# Nanobody design against UPF0102 protein THIX_20807

Target, UPF0102 protein THIX_20807 from Burkholderiales: MEDVGDMRQDPAKAATRPPGQVGALAEDAAWNYLQRQGLQLVERNYRVRGGEIDIIARDSKGPLVFVEVRARASAAFGGASASVDARKRARILLAARHYLMRFPGEMACRFDVVAIEGGQLHWIRDAFDADG

Starting nanobody, numbered sequentially along the chain: QVQLVESGGGLVQAGASLRLSCAASGSASISSTIDDGWYRQAPGKQRELVAAIDSIINEINYADSVKGRFTISRDRAKNMVYLQMNSLKPEDTAVYYCNFLIKISGYWRMSWGQGTQVTVSS

Folding the sequences together gives this model.
């Protein structure tokens, strides 16, 4: 169970105690922002062996949206640490494939990143399009 | 649209080998692929991952039940993925599906084939 300053008694955060208070606050901020943008929550903190996804959401008439939340200024979103980013992508992809198996047919999806750097939020849509 | 066609299944005795192939064909272009995989579904069970190749970091993941017996590989130039299955057991009996995670018209999707039956008799 995680506690943060003035939100220490928040039941939603207390029910899933992540490794760090900053990470839990960032994930909440990311979801609040995405919700205001019209996304609908499907699930948070989806985990399988070898993979995990911070937020699974749905665009109201569009694809599933798999969201990774990062809480810092990070060069990993296209910086010199491509191999570290690629390992995170592989973990997200593994979890997404496990989640997608529940659909009998084809399901369109998108992979987004929400980066929170110095209190500013950046929503990077379709973040896994490294080819283009 | 993209069509995936599995082949190479059949009826074999326990201990035998089979090689499955998956070909991708269809409309003009697949803009990119991230991931290739083989899945299987036995009667009355849920579809499960067998093996996958991550196309970005070239890492391979196997289900625990097939490690050391199955090998996944791919030919990117021909858009082919393969599953070599050695030391087959009756519990490997299932319909085997190939799967690509591909980008078409701005969205990623898991595209599935119709499957190929593998039956292993004891």
């Amino acid at each position: 169970m995680e506690d943060v300053g003035d939100m220490r008694q928040d039941p939603a955060k207390a029910a899933t105690r992540p490794p760090g208070q900053v990470g839990a606050l960032a994930e909440d901020a990311a979801w609040n922002y995405l919700q205001r943008q019209g996304l609908q929550l499907v699930e948070r903190n989806y985990r399988v062996r070898g993979g995990e996804i911070d937020i699974i959401a749905r665009d109201s008439k569009g694809p599933l949206v798999f969201v990774e939340v990062r809480a810092r200024a990070s060069a990993a979103f296209g910086g010199a640490s491509a191999s570290v980013d690629a390992r995170k992508r592989a973990r997200i992809l593994l979890a997404a494939r496990h989640y997608l198996m529940r659909f009998p047919g084809e399901m369109a999806c998108r992979f987004d990143v929400v980066a929170i750097e110095g209190g500013q939020l950046h929503w990077i849509r379709d973040a896994f399009d490294a080819d283009g | 649209q993209v069509q995936l066609v599995e082949s190479g299944g059949g009826l074999v005795q326990a201990g035998a080998s089979l090689r499955l192939s998956c070909a991708a064909s269809g409309s003009a272009s697949i803009s990119s692929t991230i991931d290739d995989g083989w899945y299987r579904q036995a009667p009355g069970k849920q579809r499960e991952l067998v093996a996958a190749i991550d196309s970005i970091i070239n890492e391979i993941n196997y289900a625990d039940s097939v490690k050391g017996r199955f090998t996944i590989s791919r030919d990117r130039a021909k858009n082919m993925v393969y599953l070599q299955m050695n030391s087959l057991k009756p519990e490997d009996t299932a319909v085997y599906y190939c799967n690509f995670l591909i980008k078409i018209s701005g969205y990623w999707r898991m595209s599935w084939g119709q499957g190929t039956q593998v039956t292993v008799s004891s």

All structures here are models, and every effect on binding is a computed judgement of the modelled interface, not a measurement.

## The target's acidic tail and helix face

Q: What happens when the binder's Ser32 in CDR1 and Lys103 in CDR3 become Lys and Arg, respectively?

A: Predicted binding stays about the same. Lys32 forms a salt bridge with target Asp129, and Arg103 reaches Asp129 while keeping the bridge to target Asp126. The extra charge pairs may be too exposed to water to matter.

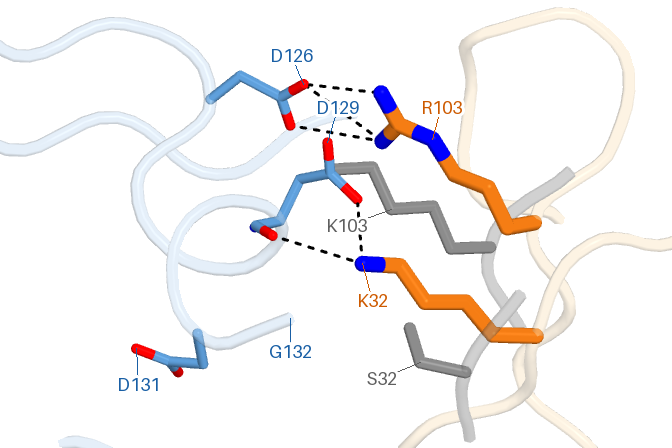
Lys103 to Arg and Ser32 to Lys near target Asp126 and Asp129, with old side chains gray, new ones orange and target residues blue. Throughout, dashed lines are the polar contacts of just the one model drawn; only those that persist from model to model count as bonds in the text.

Q: How about Asp35 to Ser in CDR1 with Asp54 to Lys in CDR2?

A: The mutant performs much like the starting design in silico. Ser35 hydrogen-bonds to target Arg97, which Asp35 only grazed, and Lys54 extends the contact from target Ala90 to Leu93. Neither replacement is kept.

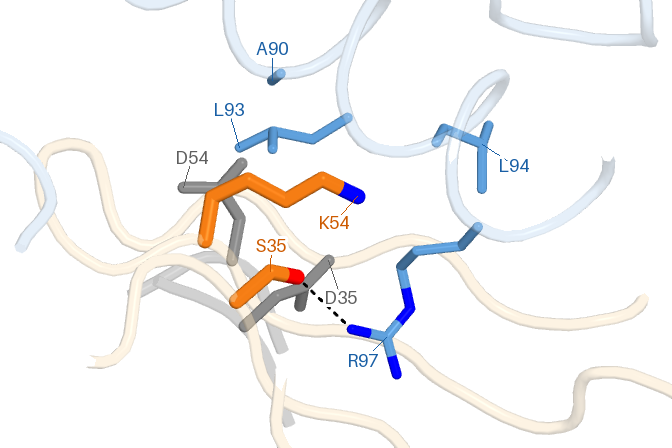
Asp54 to Lys and Asp35 to Ser beside target Ala90, Leu93 and Arg97.

Q: What do Lys103 to Arg and Arg109 to Thr, both in CDR3, do?

A: No real change in binding is predicted. Arg103 again bridges both target aspartates, while the shorter Thr109 keeps contact with target Glu106 but loses Ala108.

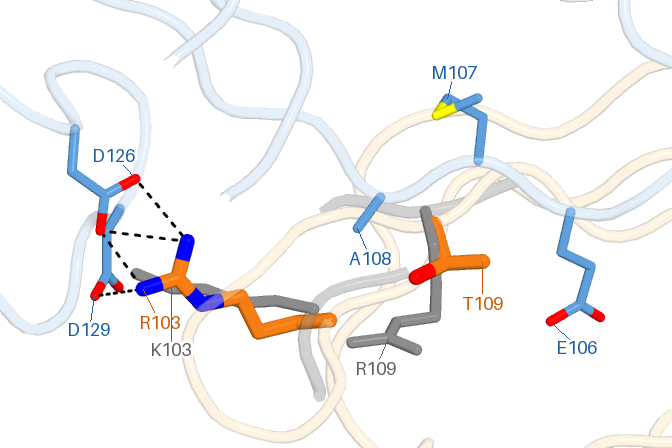
Lys103 to Arg and Arg109 to Thr with target Glu106, Ala108, Asp126 and Asp129.

Q: And Asp35 to Ser paired with Asp54 to Met?

A: This pair is predicted to strengthen binding greatly, and the mutant becomes the best design so far. Ser35 hydrogen-bonds to target Arg97, and Met54 lies across Ala90, Leu93, Leu94 and Arg97 of the target helix. The earlier Lys54 mutant also had Ser35, so position 54 makes the difference. Methionine probably covers the leucines without bringing a positive charge near Arg97.

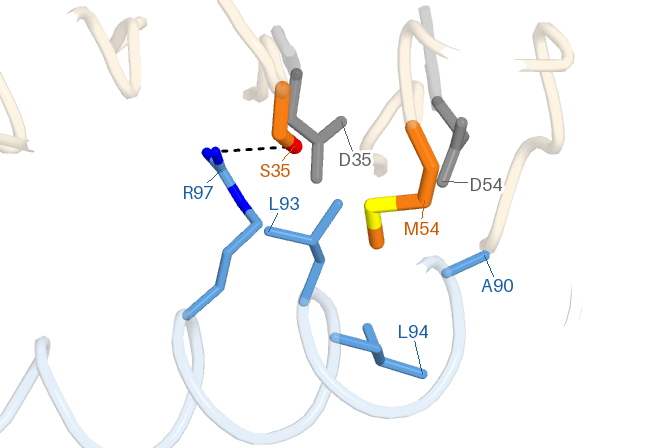
Asp54 to Met and Asp35 to Ser against target Ala90, Leu93, Leu94 and Arg97.

## The three loops and their target neighbours

Q: What follows from Ser31 to Thr and Thr33 to Ser in CDR1, plus Tyr107 to Arg in CDR3?

A: The mutant underperforms the best design so far in silico. Positions 31 and 33 lose their faint touch on target Ala130. Tyr107 rested on target Pro63 and Ala108, whereas Arg107 keeps only Pro63. A ring may suit that nonpolar spot better, though no replacement is tested alone.

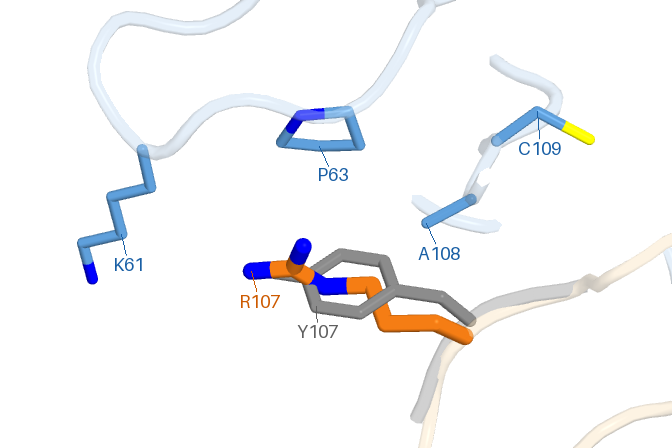
Tyr107 to Arg near target Lys61, Pro63 and Ala108.

Q: How do Ile34 to Leu in CDR1 and Ile57 to Leu in CDR2 fare?

A: Expected binding hardly moves. Leu34 adds target Phe111 to its contacts with Leu93 and Phe128, and Leu57 adds target Arg87. Possibly offsetting this, binder Ser35 loses its backbone hydrogen bond to target Arg97, and binder Met54 leaves target Ala90.

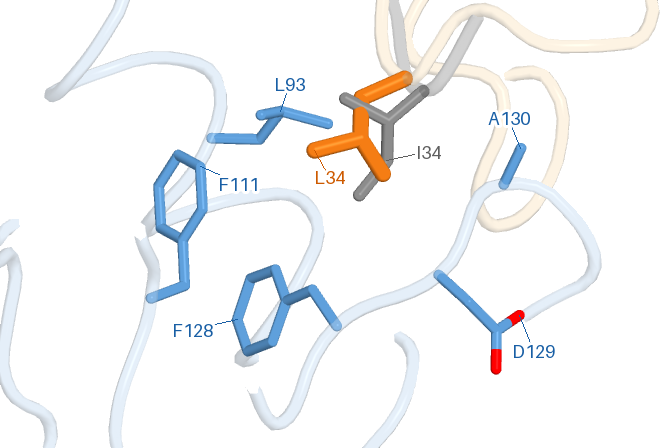
Ile34 to Leu among target Leu93, Phe111 and Phe128.

Q: What about Ile56 to Val in CDR2, with Ile104 to Arg and Met110 to Phe in CDR3?

A: The prediction is about even with the best design so far. Val56 gives up target Arg89, and position 104 has no lasting contact either way. Phe110 covers target Arg97 and Leu100 as methionine did, adding a backbone hydrogen bond to target Met107.

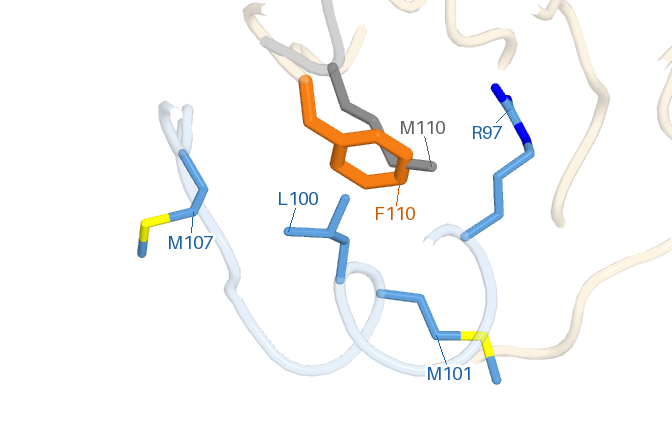
Met110 to Phe beside target Arg97, Leu100 and Met107.

Q: What is the effect of Glu59 to Met in CDR2 and Arg109 to Lys?

A: In silico, the mutant holds level. Met59 reaches target Leu94 as well as Ala90, and Lys109 touches target Ala108 just as arginine did. Binder Ser111 loses a hydrogen bond to target Glu106.

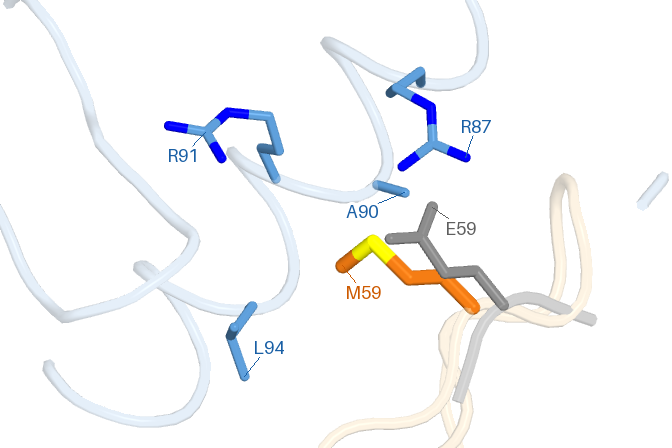
Glu59 to Met near target Arg87, Ala90 and Leu94.

Q: What comes of Asp36 to Asn in CDR1, Met54 to Phe and Met110 to Tyr?

A: This is expected to be a far weaker binder. No reliable bound arrangement emerges, so there are no new contacts to read. All three original residues touched target Arg97, Asp36 only lightly. Two rigid rings might crowd that area, but this is a guess.

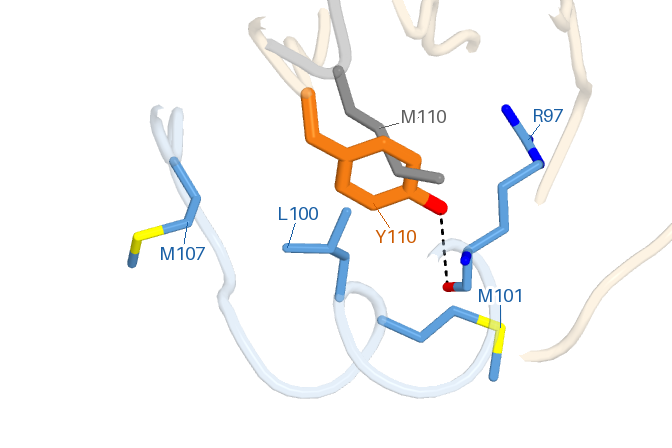
Met110 to Tyr with target Arg97, Leu100 and Met101.

Q: How does CDR1 respond to Ser31 to Asp and Gly37 to Thr?

A: Together they are predicted to weaken binding. Asp31 only brushes the target's tail. Thr37 gains a hydrogen bond to target Arg97, but binder Ser35 loses its backbone bond to that arginine and binder Ile34 leaves target Phe128. A side chain at 37 may displace the loop.

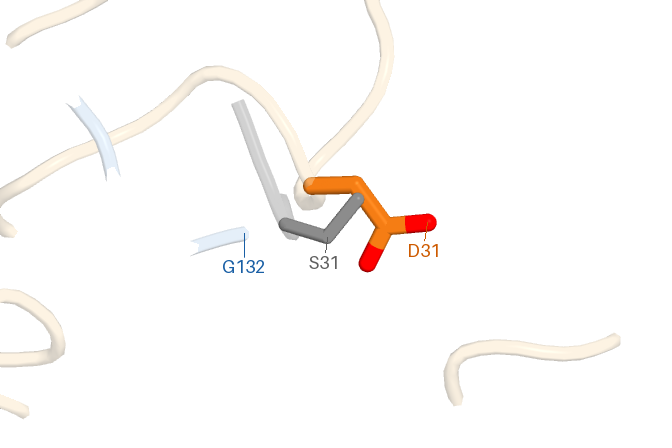
Ser31 to Asp near target Gly132.

## The patch around target Phe111

Q: What if Thr33 to Ser is combined with Ile34 to Leu?

A: The mutant outperforms the best design so far in silico and takes its place. Ser33 skims target Ala130 as threonine did, while Leu34 adds target Phe111 to Leu93 and Phe128. Binder Tyr39 gains a hydrogen bond to the backbone of target Arg97. Fuller hydrophobic packing may help, but both replacements appeared earlier in other combinations without benefit, so neither earns sole credit.

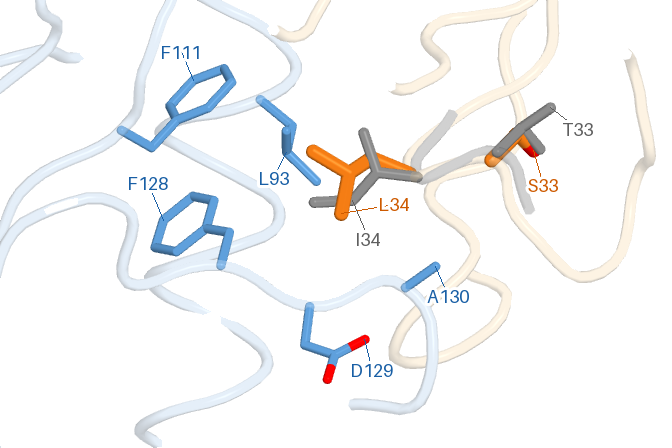
Ile34 to Leu and Thr33 to Ser with target Leu93, Phe111, Phe128 and Ala130.

Q: Where do Leu34 to Met, Tyr107 to Trp and Met110 to Thr lead?

A: Weaker binding is predicted. Met34 keeps leucine's partners, but Trp107 loses target Ala108. Thr110 gains hydrogen bonds to target Met107 yet no longer covers Arg97, and binder Ala52 and Met54 also lose their packing there. Uncovering that arginine is a plausible cost.

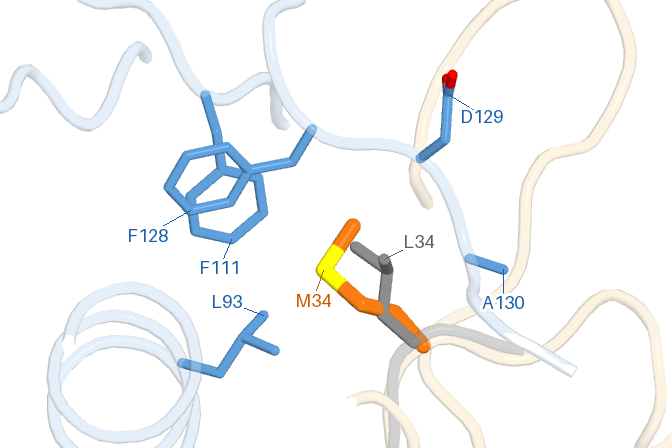
Leu34 to Met among target Leu93, Phe111 and Phe128.

## The target strand and the helix around Arg97

Q: What happens with Lys103 to Arg, Trp108 to Tyr and Arg109 to Val in CDR3?

A: The mutant is expected to be a weaker binder. Arg103 keeps the bridge to target Asp126, and Val109 touches target Glu106 and Ala108. Tyr108 retains the backbone pairing with target Cys109 and contact with Phe111, but stops packing against Cys109. The smaller ring may fill this site less well, despite a new hydrogen bond to target Phe128.

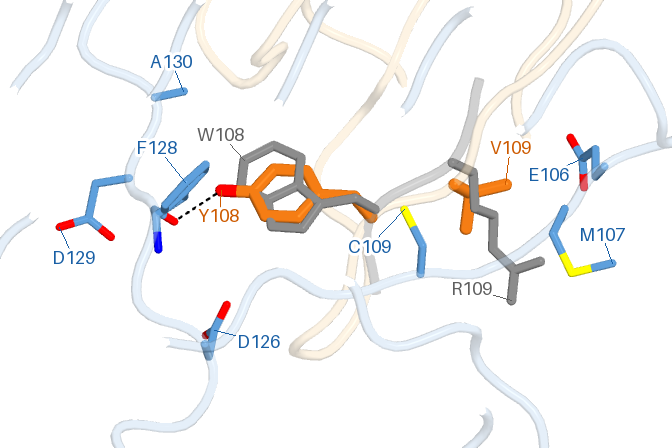
Trp108 to Tyr and Arg109 to Val near target Glu106, Cys109 and Phe128.

Q: How do Asp36 to Val and Arg109 to Tyr compare with the best design so far?

A: Predicted binding is essentially unchanged. Val36, like aspartate, scarcely meets target Arg97. Tyr109 spreads from target Ala108 onto Glu106 and Met107, while binder Tyr39 and Ser111 each lose a hydrogen bond.

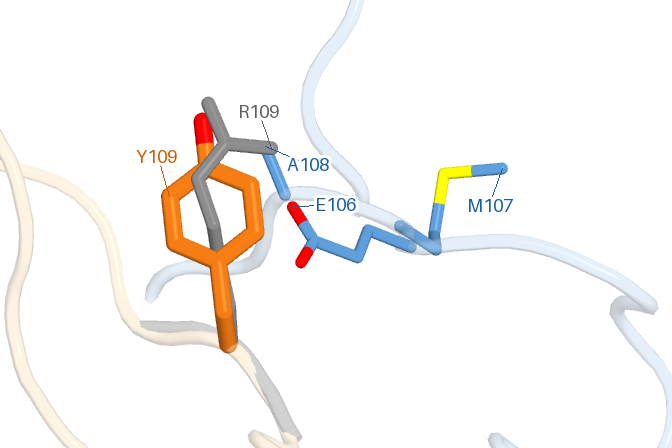
Arg109 to Tyr along target Glu106, Met107 and Ala108.

Q: What do Ala52 to Gly in CDR2, Lys103 to Ser and Tyr107 to Gly do?

A: They are predicted to weaken binding severely. Gly52 all but loses target Arg97, Ser103 cannot bridge to target Asp126, and Gly107 has no ring to lay on target Pro63 and Ala108. Three contacts go at once, so their shares of the loss are unknown.

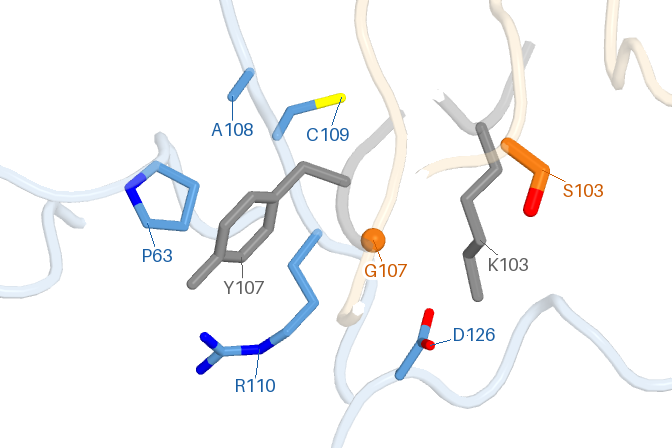
Tyr107 to Gly and Lys103 to Ser near target Pro63, Ala108 and Asp126.

Q: And Trp108 to Ala with Arg109 to Tyr?

A: In silico, this mutant underperforms. Ala108 of the binder keeps the backbone pairing with target Cys109 but loses the packing against Cys109 and Phe111. Tyr109 touches target Ala108 as arginine did and was tolerated earlier, so the missing tryptophan ring is the likelier cause.

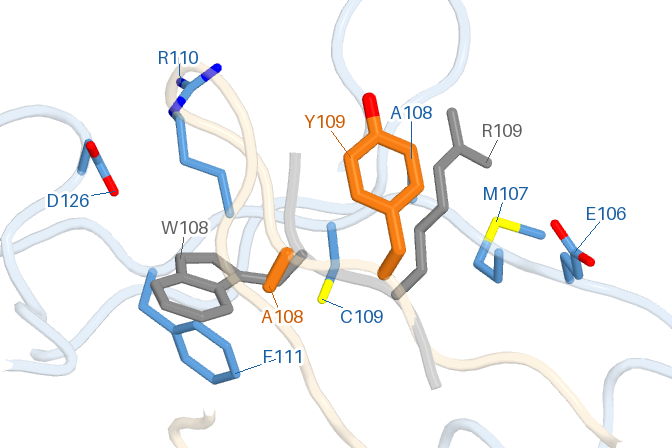
Trp108 to Ala and Arg109 to Tyr beside target Ala108, Cys109 and Phe111.

Q: What if Ser29 to Thr in CDR1 joins Asp36 to Val and Arg109 to Tyr?

A: Once again, expected binding is about the same. Position 29 makes no stable contact as either residue, and Val36 and Tyr109 repeat their earlier contacts. The design with Ser33, Leu34, Ser35 and Met54 remains the best so far.

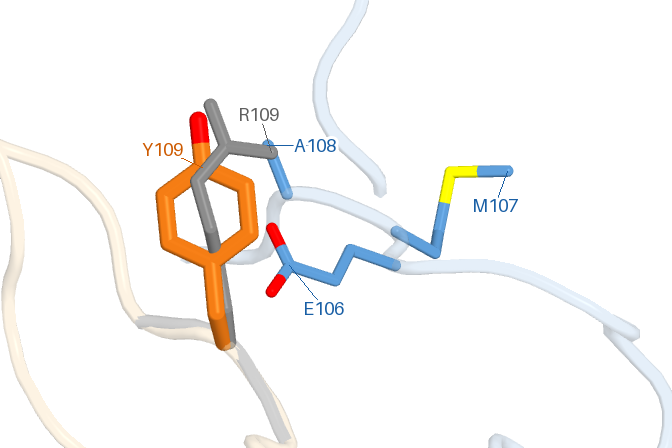
Arg109 to Tyr with target Glu106, Met107 and Ala108.

Q: What results from Ser35 to Gly, Met54 to Glu and Ile57 to Gly?

A: The mutant is expected to be a stronger binder and is carried forward. Gly35 keeps only the backbone hydrogen bond to target Arg97, and Gly57 sheds most of its helix contact. Glu54 loses target Leu94 but still packs against Ala90 and Leu93, and forms a salt bridge with Arg97. Glutamate seems to combine reach with a matching charge, though the glycines may also contribute.

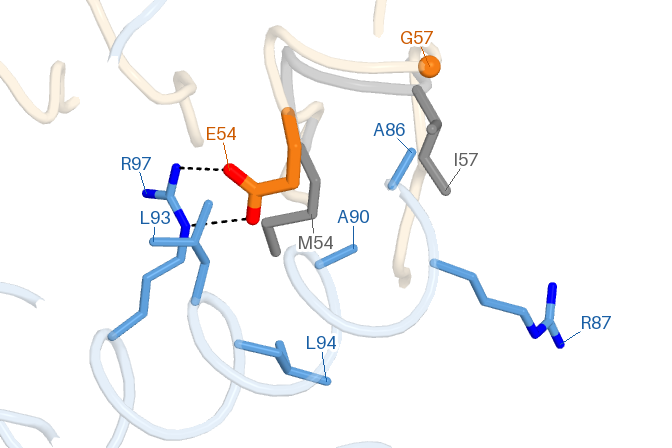
Met54 to Glu and Ile57 to Gly against target Ala86, Ala90, Leu93 and Arg97.

## What this target wants

That last mutant is the best overall, with a confidently modelled interface and far stronger predicted binding than the start. It carries Thr33 to Ser, Ile34 to Leu, Asp35 to Gly, Asp54 to Glu and Ile57 to Gly.

Final sequence: QVQLVESGGGLVQAGASLRLSCAASGSASISSSLGDGWYRQAPGKQRELVAAIESIGNEINYADSVKGRFTISRDRAKNMVYLQMNSLKPEDTAVYYCNFLIKISGYWRMSWGQGTQVTVSS

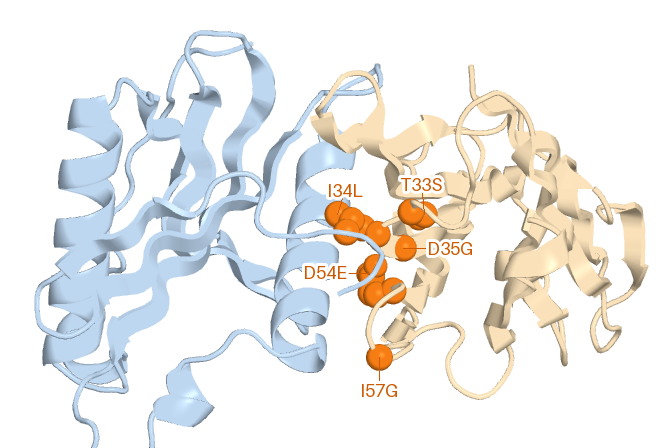
The final complex, with the target pale blue, the binder pale orange and side chains that differ from the start as orange spheres.

On the target helix, the predictions favor surrounding Arg97. That means a long, flexible Met or Glu at binder position 54, a small residue at 35 that bonds through its backbone, and packing from Ala52 and Met110. Binder Leu34 suits the hydrophobic patch of target Leu93, Phe111 and Phe128.

In CDR3, they favor Trp108 against target Cys109 and Phe111, Tyr107 on target Pro63 and Ala108, and a positive residue at 103 for target Asp126. Position 109 tolerates varied side chains.

Extra positive charge toward the target's acidic tail brings no predicted gain. The predictions argue against Lys in place of Met54, a smaller residue at 108, and stripping the side chains from 103 and 107. Phe54 with Tyr110, and Thr37, also call for caution, although each appears only alongside other replacements.